The target was an acetyltransferase from Flavobacteriaceae, with the sequence: MNLNKRQQYLDLGNQLPNKHLHLDFDNHCYWRIALDNTLFARWKDVVPAPAYRNITEDQLDYVIHLLKSYLKDEQLLMEHNRISLAYREKKSL

The starting antibody Fv, its heavy (HC) and light (LC) chains each numbered sequentially, was: VH: QVQLVQSGAEVKKPGASVKVSCKASGYTFTDYSMHWVRQAPGQGLEWVGWIKRNRGIPFYAQKFRGRVTMTRDTSISTAYMELSRLRSDDTAVYYCARKLKDDYPHVLAYWGRGTLVTVSS VL: QAVLTQPPSVSGAPGQRVTISCTGSSSINFMNYQVHWYQQLPGTAPKLLIYGDSNRPSGVPDRFSGSKSGTSASLAITGLQAEDEADYYCQSYDSSSYAVVFGGGTQLTVL

Predicted structure:
Amino acid sequence: MNLNKRQQYLDLGNQLPNKHLHLDFDNHCYWRIALDNTLFARWKDVVPAPAYRNITEDQLDYVIHLLKSYLKDEQLLMEHNRISLAYREKKSL
Amino acid sequence: QVQLVQSGAEVKKPGASVKVSCKASGYTFTDYSMHWVRQAPGQGLEWVGWIKRNRGIPFYAQKFRGRVTMTRDTSISTAYMELSRLRSDDTAVYYCARKLKDDYPHVLAYWGRGTLVTVSS
Amino acid sequence: QAVLTQPPSVSGAPGQRVTISCTGSSSINFMNYQVHWYQQLPGTAPKLLIYGDSNRPSGVPDRFSGSKSGTSASLAITGLQAEDEADYYCQSYDSSSYAVVFGGGTQLTVL
Repeated sequence: MNLNKRQQYLDLGNQLPNKHLHLDFDNHCYWRIALDNTLFARWKDVVPAPAYRNITEDQLDYVIHLLKSYLKDEQLLMEHNRISLAYREKKSL
Repeated sequence: QVQLVQSGAEVKKPGASVKVSCKASGYTFTDYSMHWVRQAPGQGLEWVGWIKRNRGIPFYAQKFRGRVTMTRDTSISTAYMELSRLRSDDTAVYYCARKLKDDYPHVLAYWGRGTLVTVSS
Repeated sequence: QAVLTQPPSVSGAPGQRVTISCTGSSSINFMNYQVHWYQQLPGTAPKLLIYGDSNRPSGVPDRFSGSKSGTSASLAITGLQAEDEADYYCQSYDSSSYAVVFGGGTQLTVL
């Protein structure tokens, strides 16, 4: 595993909540959105936690690419959130 | 069980301020954002603002900016909304509502019973 | 000036199907932001009925359903019952003003 890529992944997830202050998303939301859109599924159904240790290097590259895109493109972020939620079961409150 | 217990009804004169409280129980208070919504008599729901779970950062609807302050005391699991320079058209039931965690933005999952604020001269 | 428009009232007989529409003004982006629905029984606080366009919280009967297409969302109630008589509000988010927006509400009467 490339330690620089792991750190990039962590830093991006922690930076994104400060870029979208009007959304009620924490770092977990941004990682979920990117991972689900990389794996085309609820990511926990495909790989064990923590995801960044258990996906391929090519998948991690794509996750980093998505996270970087979300810094600048809220429309893409929200489209990808819709897609992520579609992979998931209805939740009870 | 999630419960949101709000302070009692208030009667105020124009120009005064009111501070409504919302005490939460049945969950970890700091894990969820809190919204405030009002409803004037016979009218619909109007969003006032919310206070984020992250360090209690508030965001206010434009209509109320400059008159509303939202705060919280995490030691007693209580959120507050203070509205200043009251006018008669601020007469309403004020609700707190707990946000759904992390799935969809701005889903108001649990509601307090409301606090009637009456502003009359 | 985001607006969600609902009919002011709808009615139906017990057992019938009714729908309540919710149409967003041009600044409302229903593609990227979901619609939620609330039921308000007389004299009570609103209650979450549908979230994320079509999801039912635990305890909401399956005769309540939500859908969304283009700029319009719909709440459907089948098998209408007297206890369904209430006000119903749609709600979404306006990203241009960073504001939560409610519809004007729909009064459902069960005849």

All structures were computer-generated, and the effects on binding were predicted from them rather than measured.

The first mutant, LC Y33H + Y51N, lowered predicted affinity. In CDR-L1, Y33 had hydrogen-bonded to target E74 and rested against target M78, whereas the framework residue LC Y51 had no consistent partner. The mutant could not be placed reliably on the target. Histidine may have been too short to replace Y33, but the two mutations were not separated.

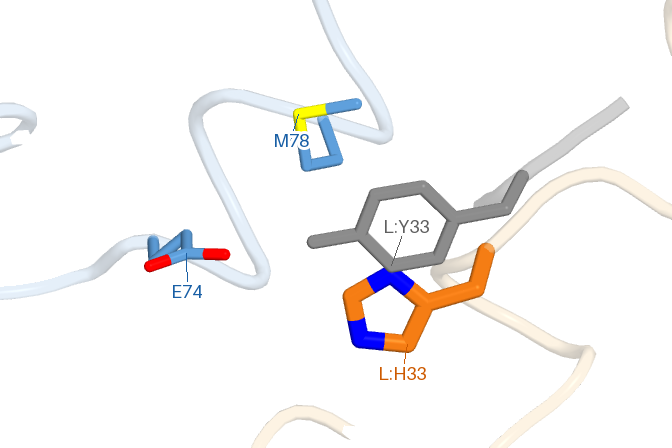
LC Y33H is shown with the old side chain in gray, the new one in orange, and target E74 and M78 in blue. Dashes in these pictures mark polar contacts in a single prediction; the discussion ignores those that don't recur across predictions.

With HC H106T + LC N32E + LC N55E, the modelled interaction became weaker. H106 in CDR-H3 had bonded to the backbone of target H22, and N32 in CDR-L1 to that of target Q75 while lying against M78 and E79. N55 in CDR-L2 had made no steady contact. No dependable binding geometry emerged, leaving the cause open.

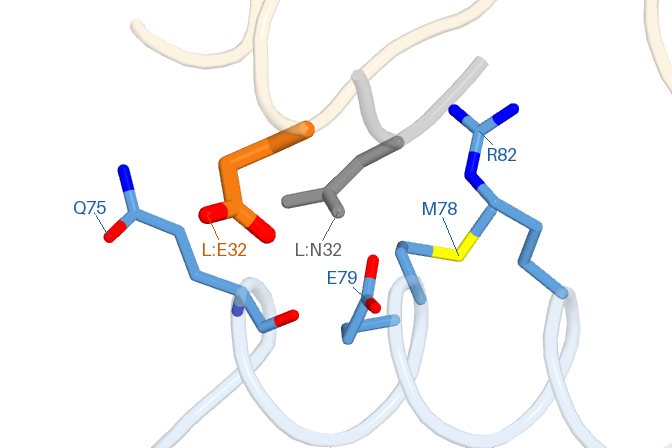
LC N32E appears beside target Q75, M78, E79 and R82.

HC S33K, in CDR-H1, also decreased predicted affinity. The serine had hydrogen-bonded to target D24. Lysine can pair with aspartate, but this mutant gave no trustworthy model of the complex, perhaps because a long side chain did not fit where a short one already reached.

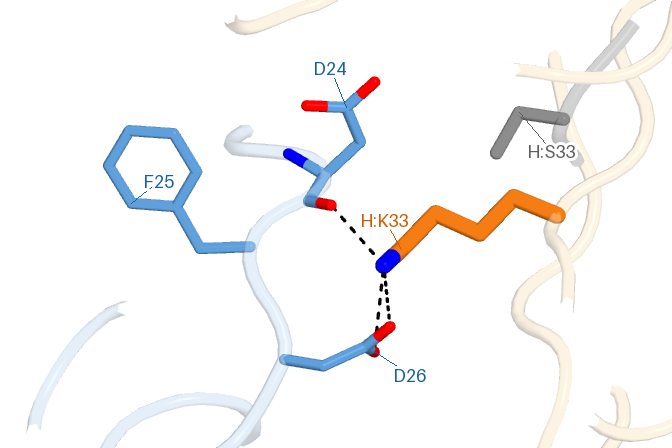
HC S33K is drawn with target D24, F25 and D26.

HC W50L, in CDR-H2, strengthened the modelled interaction, and this mutant replaced the starting design as the template. Tryptophan had lain against target H22 and D24, while leucine only grazed L21 and H22. HC K52 lost its bond to the target L21 backbone, but HC H35 gained one to target D24, and HC F59 and H106 met target L21 and L23, respectively. The smaller residue may have let its neighbours settle closer.

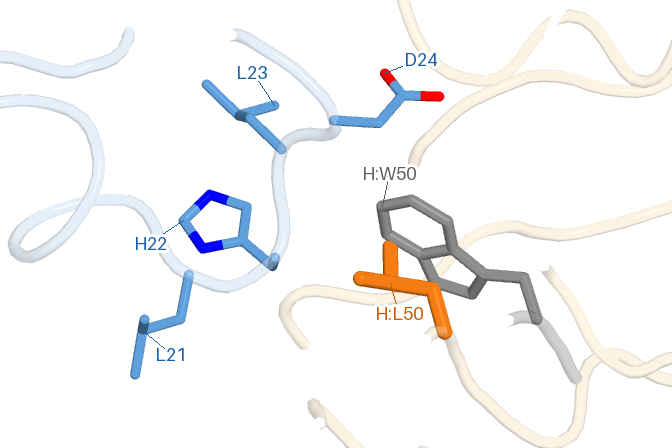
HC W50L is seen alongside target L21, H22, L23 and D24.

Predicted affinity fell with LC N32E alone. Asparagine's bond to the target Q75 backbone and its packing against M78 and E79 gave way to glancing contact with Q75 and M78. Elsewhere, the HC D103 backbone switched partners from target N81 to R32, and HC D102 approached the like-charged target D26. A new acid near target E79 was plausibly unfavorable.

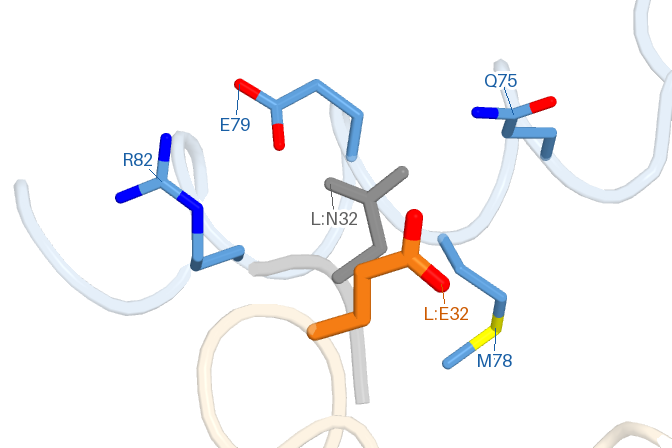
Target Q75, M78, E79 and R82 accompany LC N32E in this view.

The CDR-H3 mutant HC Y104S + H106F made the modelled interaction much weaker. Y104 had covered target L85 and E89 and hydrogen-bonded to E89. H106 had bonded to the target H22 backbone, touched L23 and used its own backbone to bond to D24. Serine lacks tyrosine's reach, and phenylalanine lacks histidine's polar nitrogens, so either could have mattered; the mutant's placement was too uncertain to tell.

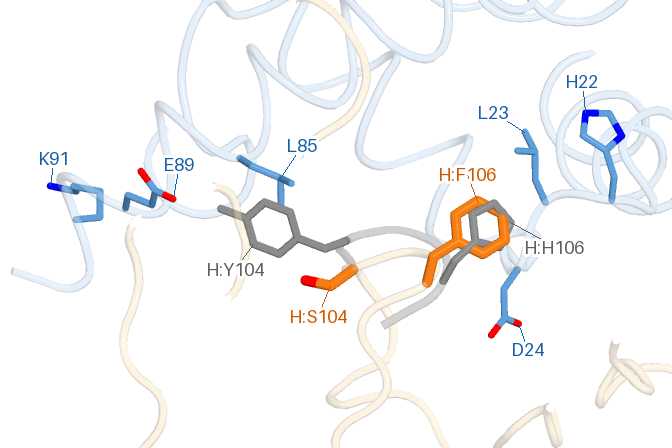
HC Y104S + H106F is shown with target H22, L23, D24, L85 and E89.

LC M31R, in CDR-L1, increased predicted affinity and was carried forward. Methionine had bonded to target R82 through its backbone, whereas arginine packed against R82, bringing two positive charges together. Arginines can stack despite their charge, but these contacts did not clearly explain the gain.

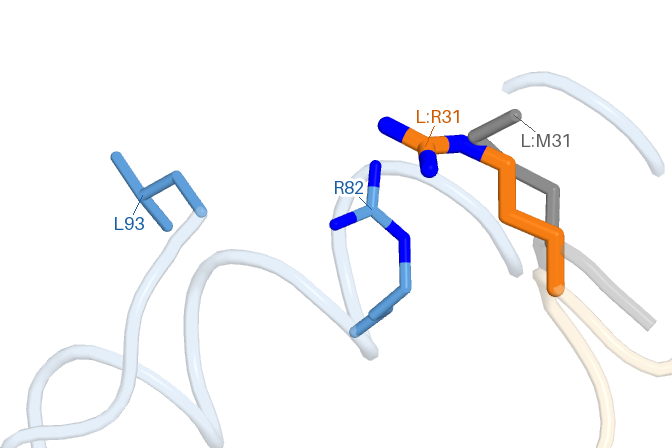
LC M31R appears with target R82 and L93.

On this template, LC N32A weakened the modelled interaction. Asparagine had hydrogen-bonded to target Q75 and R82 and leaned on M78 and E79, but alanine touched only Q75. HC S33 and K99 gained bonds to target D24, while HC K52 and I57 lost contact with target L21. The gains apparently did not cover the losses.

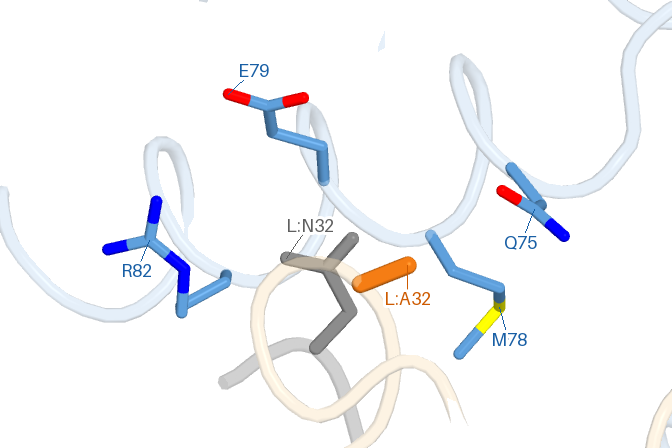
LC N32A is drawn beside target Q75, M78, E79 and R82.

Predicted affinity dropped sharply with HC P105E in CDR-H3. Proline had nestled against target F25 and M78, and glutamate kept only the F25 contact. Putting a charge on a hydrophobic patch was probably costly, and the loop may also have depended on proline's rigidity.

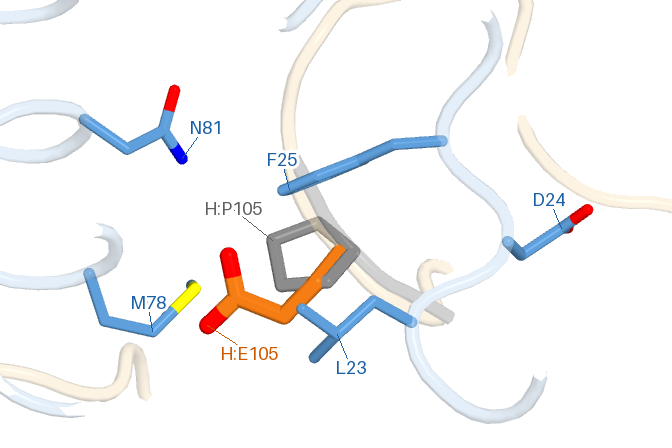
HC P105E is seen with target L23, D24, F25, M78 and N81.

LC N32S left the modelled interaction far weaker. Serine bonded to the target Q75 backbone but reproduced neither asparagine's bond to R82 nor its packing against M78 and E79. HC Y104 also stopped packing against target E89. The reduced contact probably contributed, though it did not explain why serine fared worse than alanine.

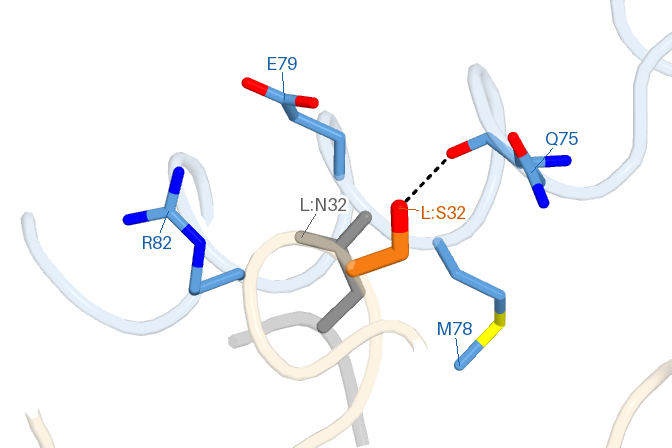
This close-up shows LC N32S with target Q75, M78, E79 and R82.

HC L50W + HC D102G + LC N32A raised predicted affinity, and all three mutations entered the template. The restored tryptophan lay across target H22, L23 and D24, where leucine had made only faint contact. HC S33 took over from HC H35 in bonding to D24. LC A32 again touched only target Q75, giving up asparagine's hydrogen bonds.

Neither aspartate nor glycine at CDR-H3 position 102 had a steady partner. Because HC W50 and LC A32 had each been less favorable in single comparisons, glycine may have helped by freeing the loop or removing a charge earlier seen near target D26. It was never tested alone, however, so the gain belonged to the combination.

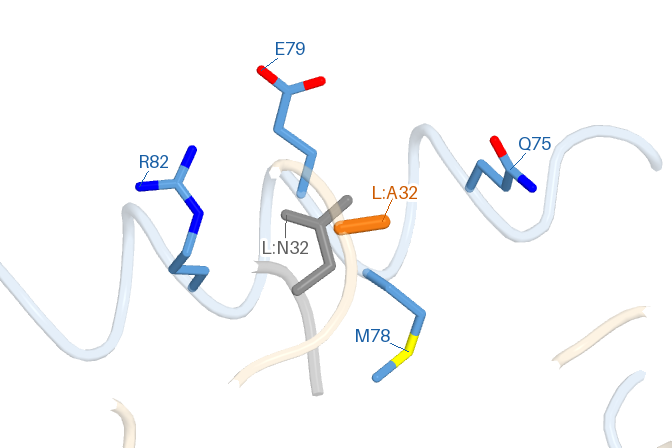
LC N32A is pictured with target Q75, M78, E79 and R82.

The modelled interaction weakened with HC W50Y + LC A32K + LC G52Y. HC Y50 exchanged tryptophan's broad packing for a bond to the target H22 backbone. LC K32 reached target E74, Q75 and M78, and Y52 in CDR-L2 met target R82 and L85, where glycine had had no regular contact. Meanwhile, HC S33 and K99 lost contacts with target D24, and HC K52 its bond to the target L23 backbone. Disturbing that region may have outweighed the added light-chain packing.

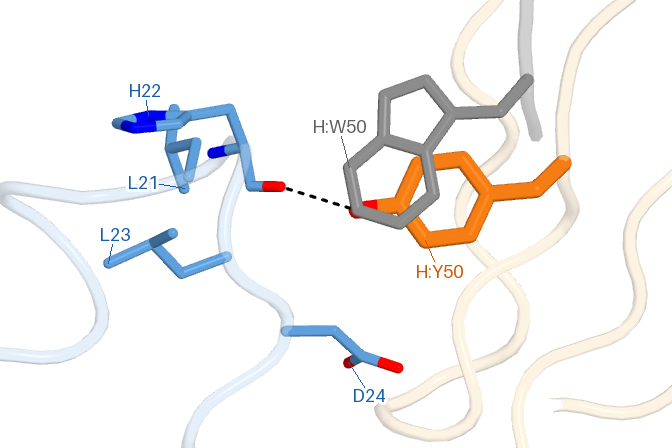
HC W50Y appears beside target L21, H22, L23 and D24.

HC Y104K caused a large decrease in predicted affinity. Tyrosine had rested on target L85 and hydrogen-bonded to E89, and the mutant could not be positioned with confidence. Although lysine could in principle pair with E89, the result suggested that this site needed the ring as well as a polar tip.

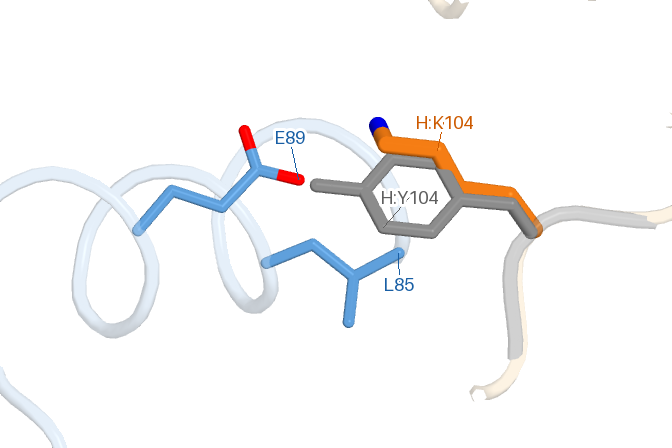
HC Y104K is shown with target L85 and E89.

LC R31L + Y51L greatly weakened the modelled interaction. LC L31 preserved the packing against target E79 and the backbone bond to R82, but not arginine's salt bridge to E79. In the framework, LC L51 lost tyrosine's slight contact with target E89, which LC N55 now bonded to. The missing salt bridge was a plausible cause, although both mutants that altered LC Y51 had lost ground.

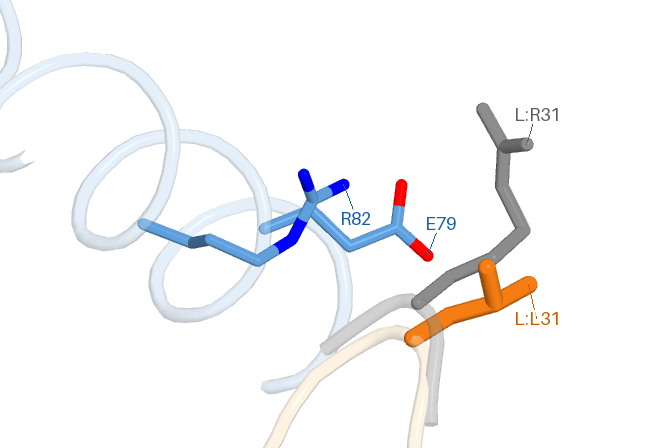
LC R31L is drawn next to target E79 and R82.

Predicted affinity declined with LC Q34D in CDR-L1. Glutamine had packed against target R82, and aspartate formed a salt bridge with it, while HC P105 lost contact with target F25. The new charge pair may not have repaid the lost packing and the cost of stripping water from a carboxylate.

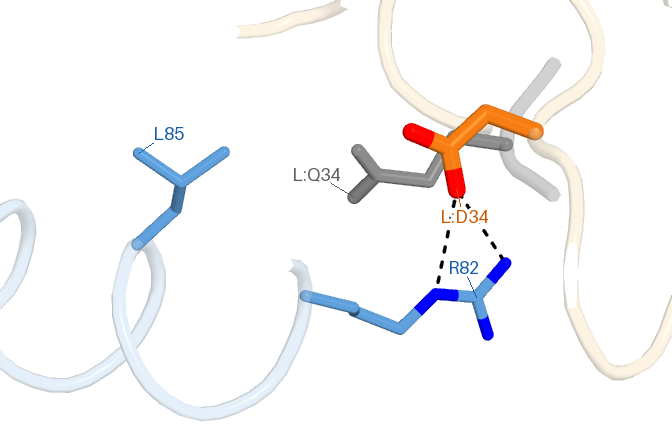
LC Q34D is seen with target R82 and L85.

HC D103N + LC Q34F made the modelled interaction stronger and became the template. In CDR-H3, aspartate had formed a salt bridge with target R32 and a backbone bond to N81. Asparagine kept that backbone bond, hydrogen-bonded to target R32, N81 and the C29 backbone, and packed against C29 and L85. LC F34 extended glutamine's contact with target R82 to L85. HC N54 also gained a bond to target N18, though HC W50 and K52 lost contacts with target L23. Richer hydrogen bonding and better cover of L85 could both have contributed.

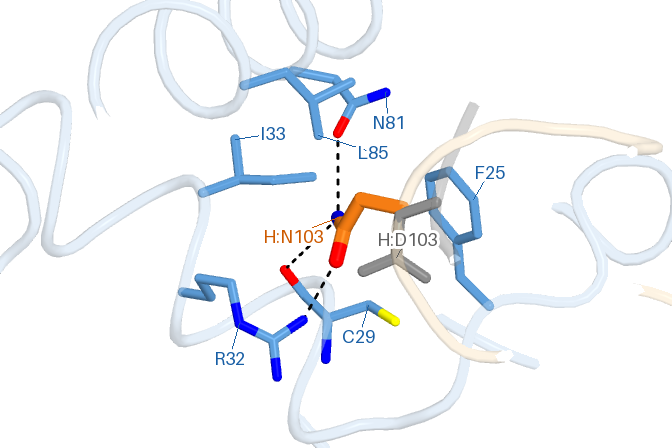
HC D103N is shown among target F25, C29, R32, I33, N81 and L85.

LC R31Y reduced predicted affinity. Tyrosine lay against target E79 and R82 and removed the like-charge pairing with R82, but it gave up the salt bridge to E79. Together with the methionine and leucine variants, this suggested that a positive charge here was worth more than packing alone.

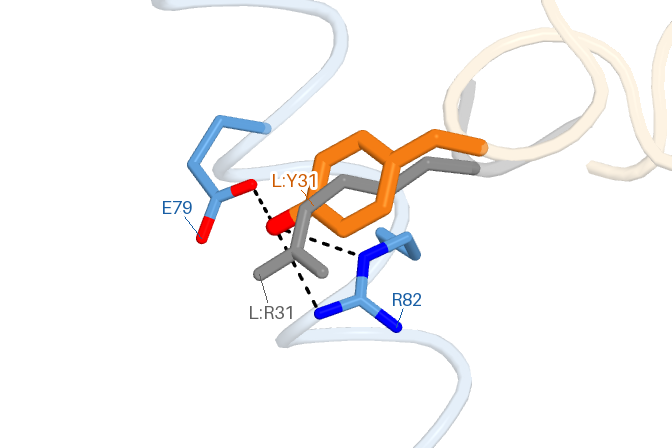
LC R31Y appears alongside target E79 and R82.

The best design overall was therefore the HC D103N + LC Q34F mutant, which had a confidently modelled interface and much higher predicted affinity than the start. It differed from the start by HC D102G + D103N and LC M31R + N32A + Q34F, giving: VH: QVQLVQSGAEVKKPGASVKVSCKASGYTFTDYSMHWVRQAPGQGLEWVGWIKRNRGIPFYAQKFRGRVTMTRDTSISTAYMELSRLRSDDTAVYYCARKLKGNYPHVLAYWGRGTLVTVSS VL: QAVLTQPPSVSGAPGQRVTISCTGSSSINFRAYFVHWYQQLPGTAPKLLIYGDSNRPSGVPDRFSGSKSGTSASLAITGLQAEDEADYYCQSYDSSSYAVVFGGGTQLTVL

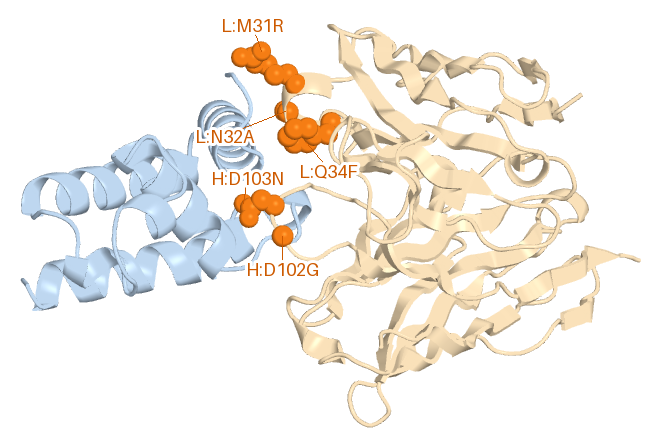
The whole final complex is shown with the target in pale blue, the binder in pale orange, and side chains that differ from the start as orange spheres.

The predictions favored a binder that held two regions of this target. Along target L21 to D26, aromatic HC W50, LC Y93 and LC Y98 surrounded H22, while HC H106 bonded to its backbone. A small hydroxyl at HC S33 and the basic HC R53 and K99 engaged target D24. Along target E74 to E89, the preferred side chains combined packing with polar bonds: LC Y33 for target E74 and M78, HC Y104 for L85 and E89, and LC R31 for E79 and R82. Between these regions, the nonpolar HC P105 suited target F25.

Neutral HC N103 and aromatic LC F34 were supported as a pair, and HC G102 only within its combination. HC 50 and LC 32 were less settled, since leucine and asparagine won the single comparisons while tryptophan and alanine served in the best design. The predictions argued against lysine at HC 33 or 104, acids at HC 105, LC 32 or LC 34, serine at LC 32, and neutral replacements for LC R31. In these variants, a potential charge pair was generally a poor exchange for existing packing or hydrogen bonds.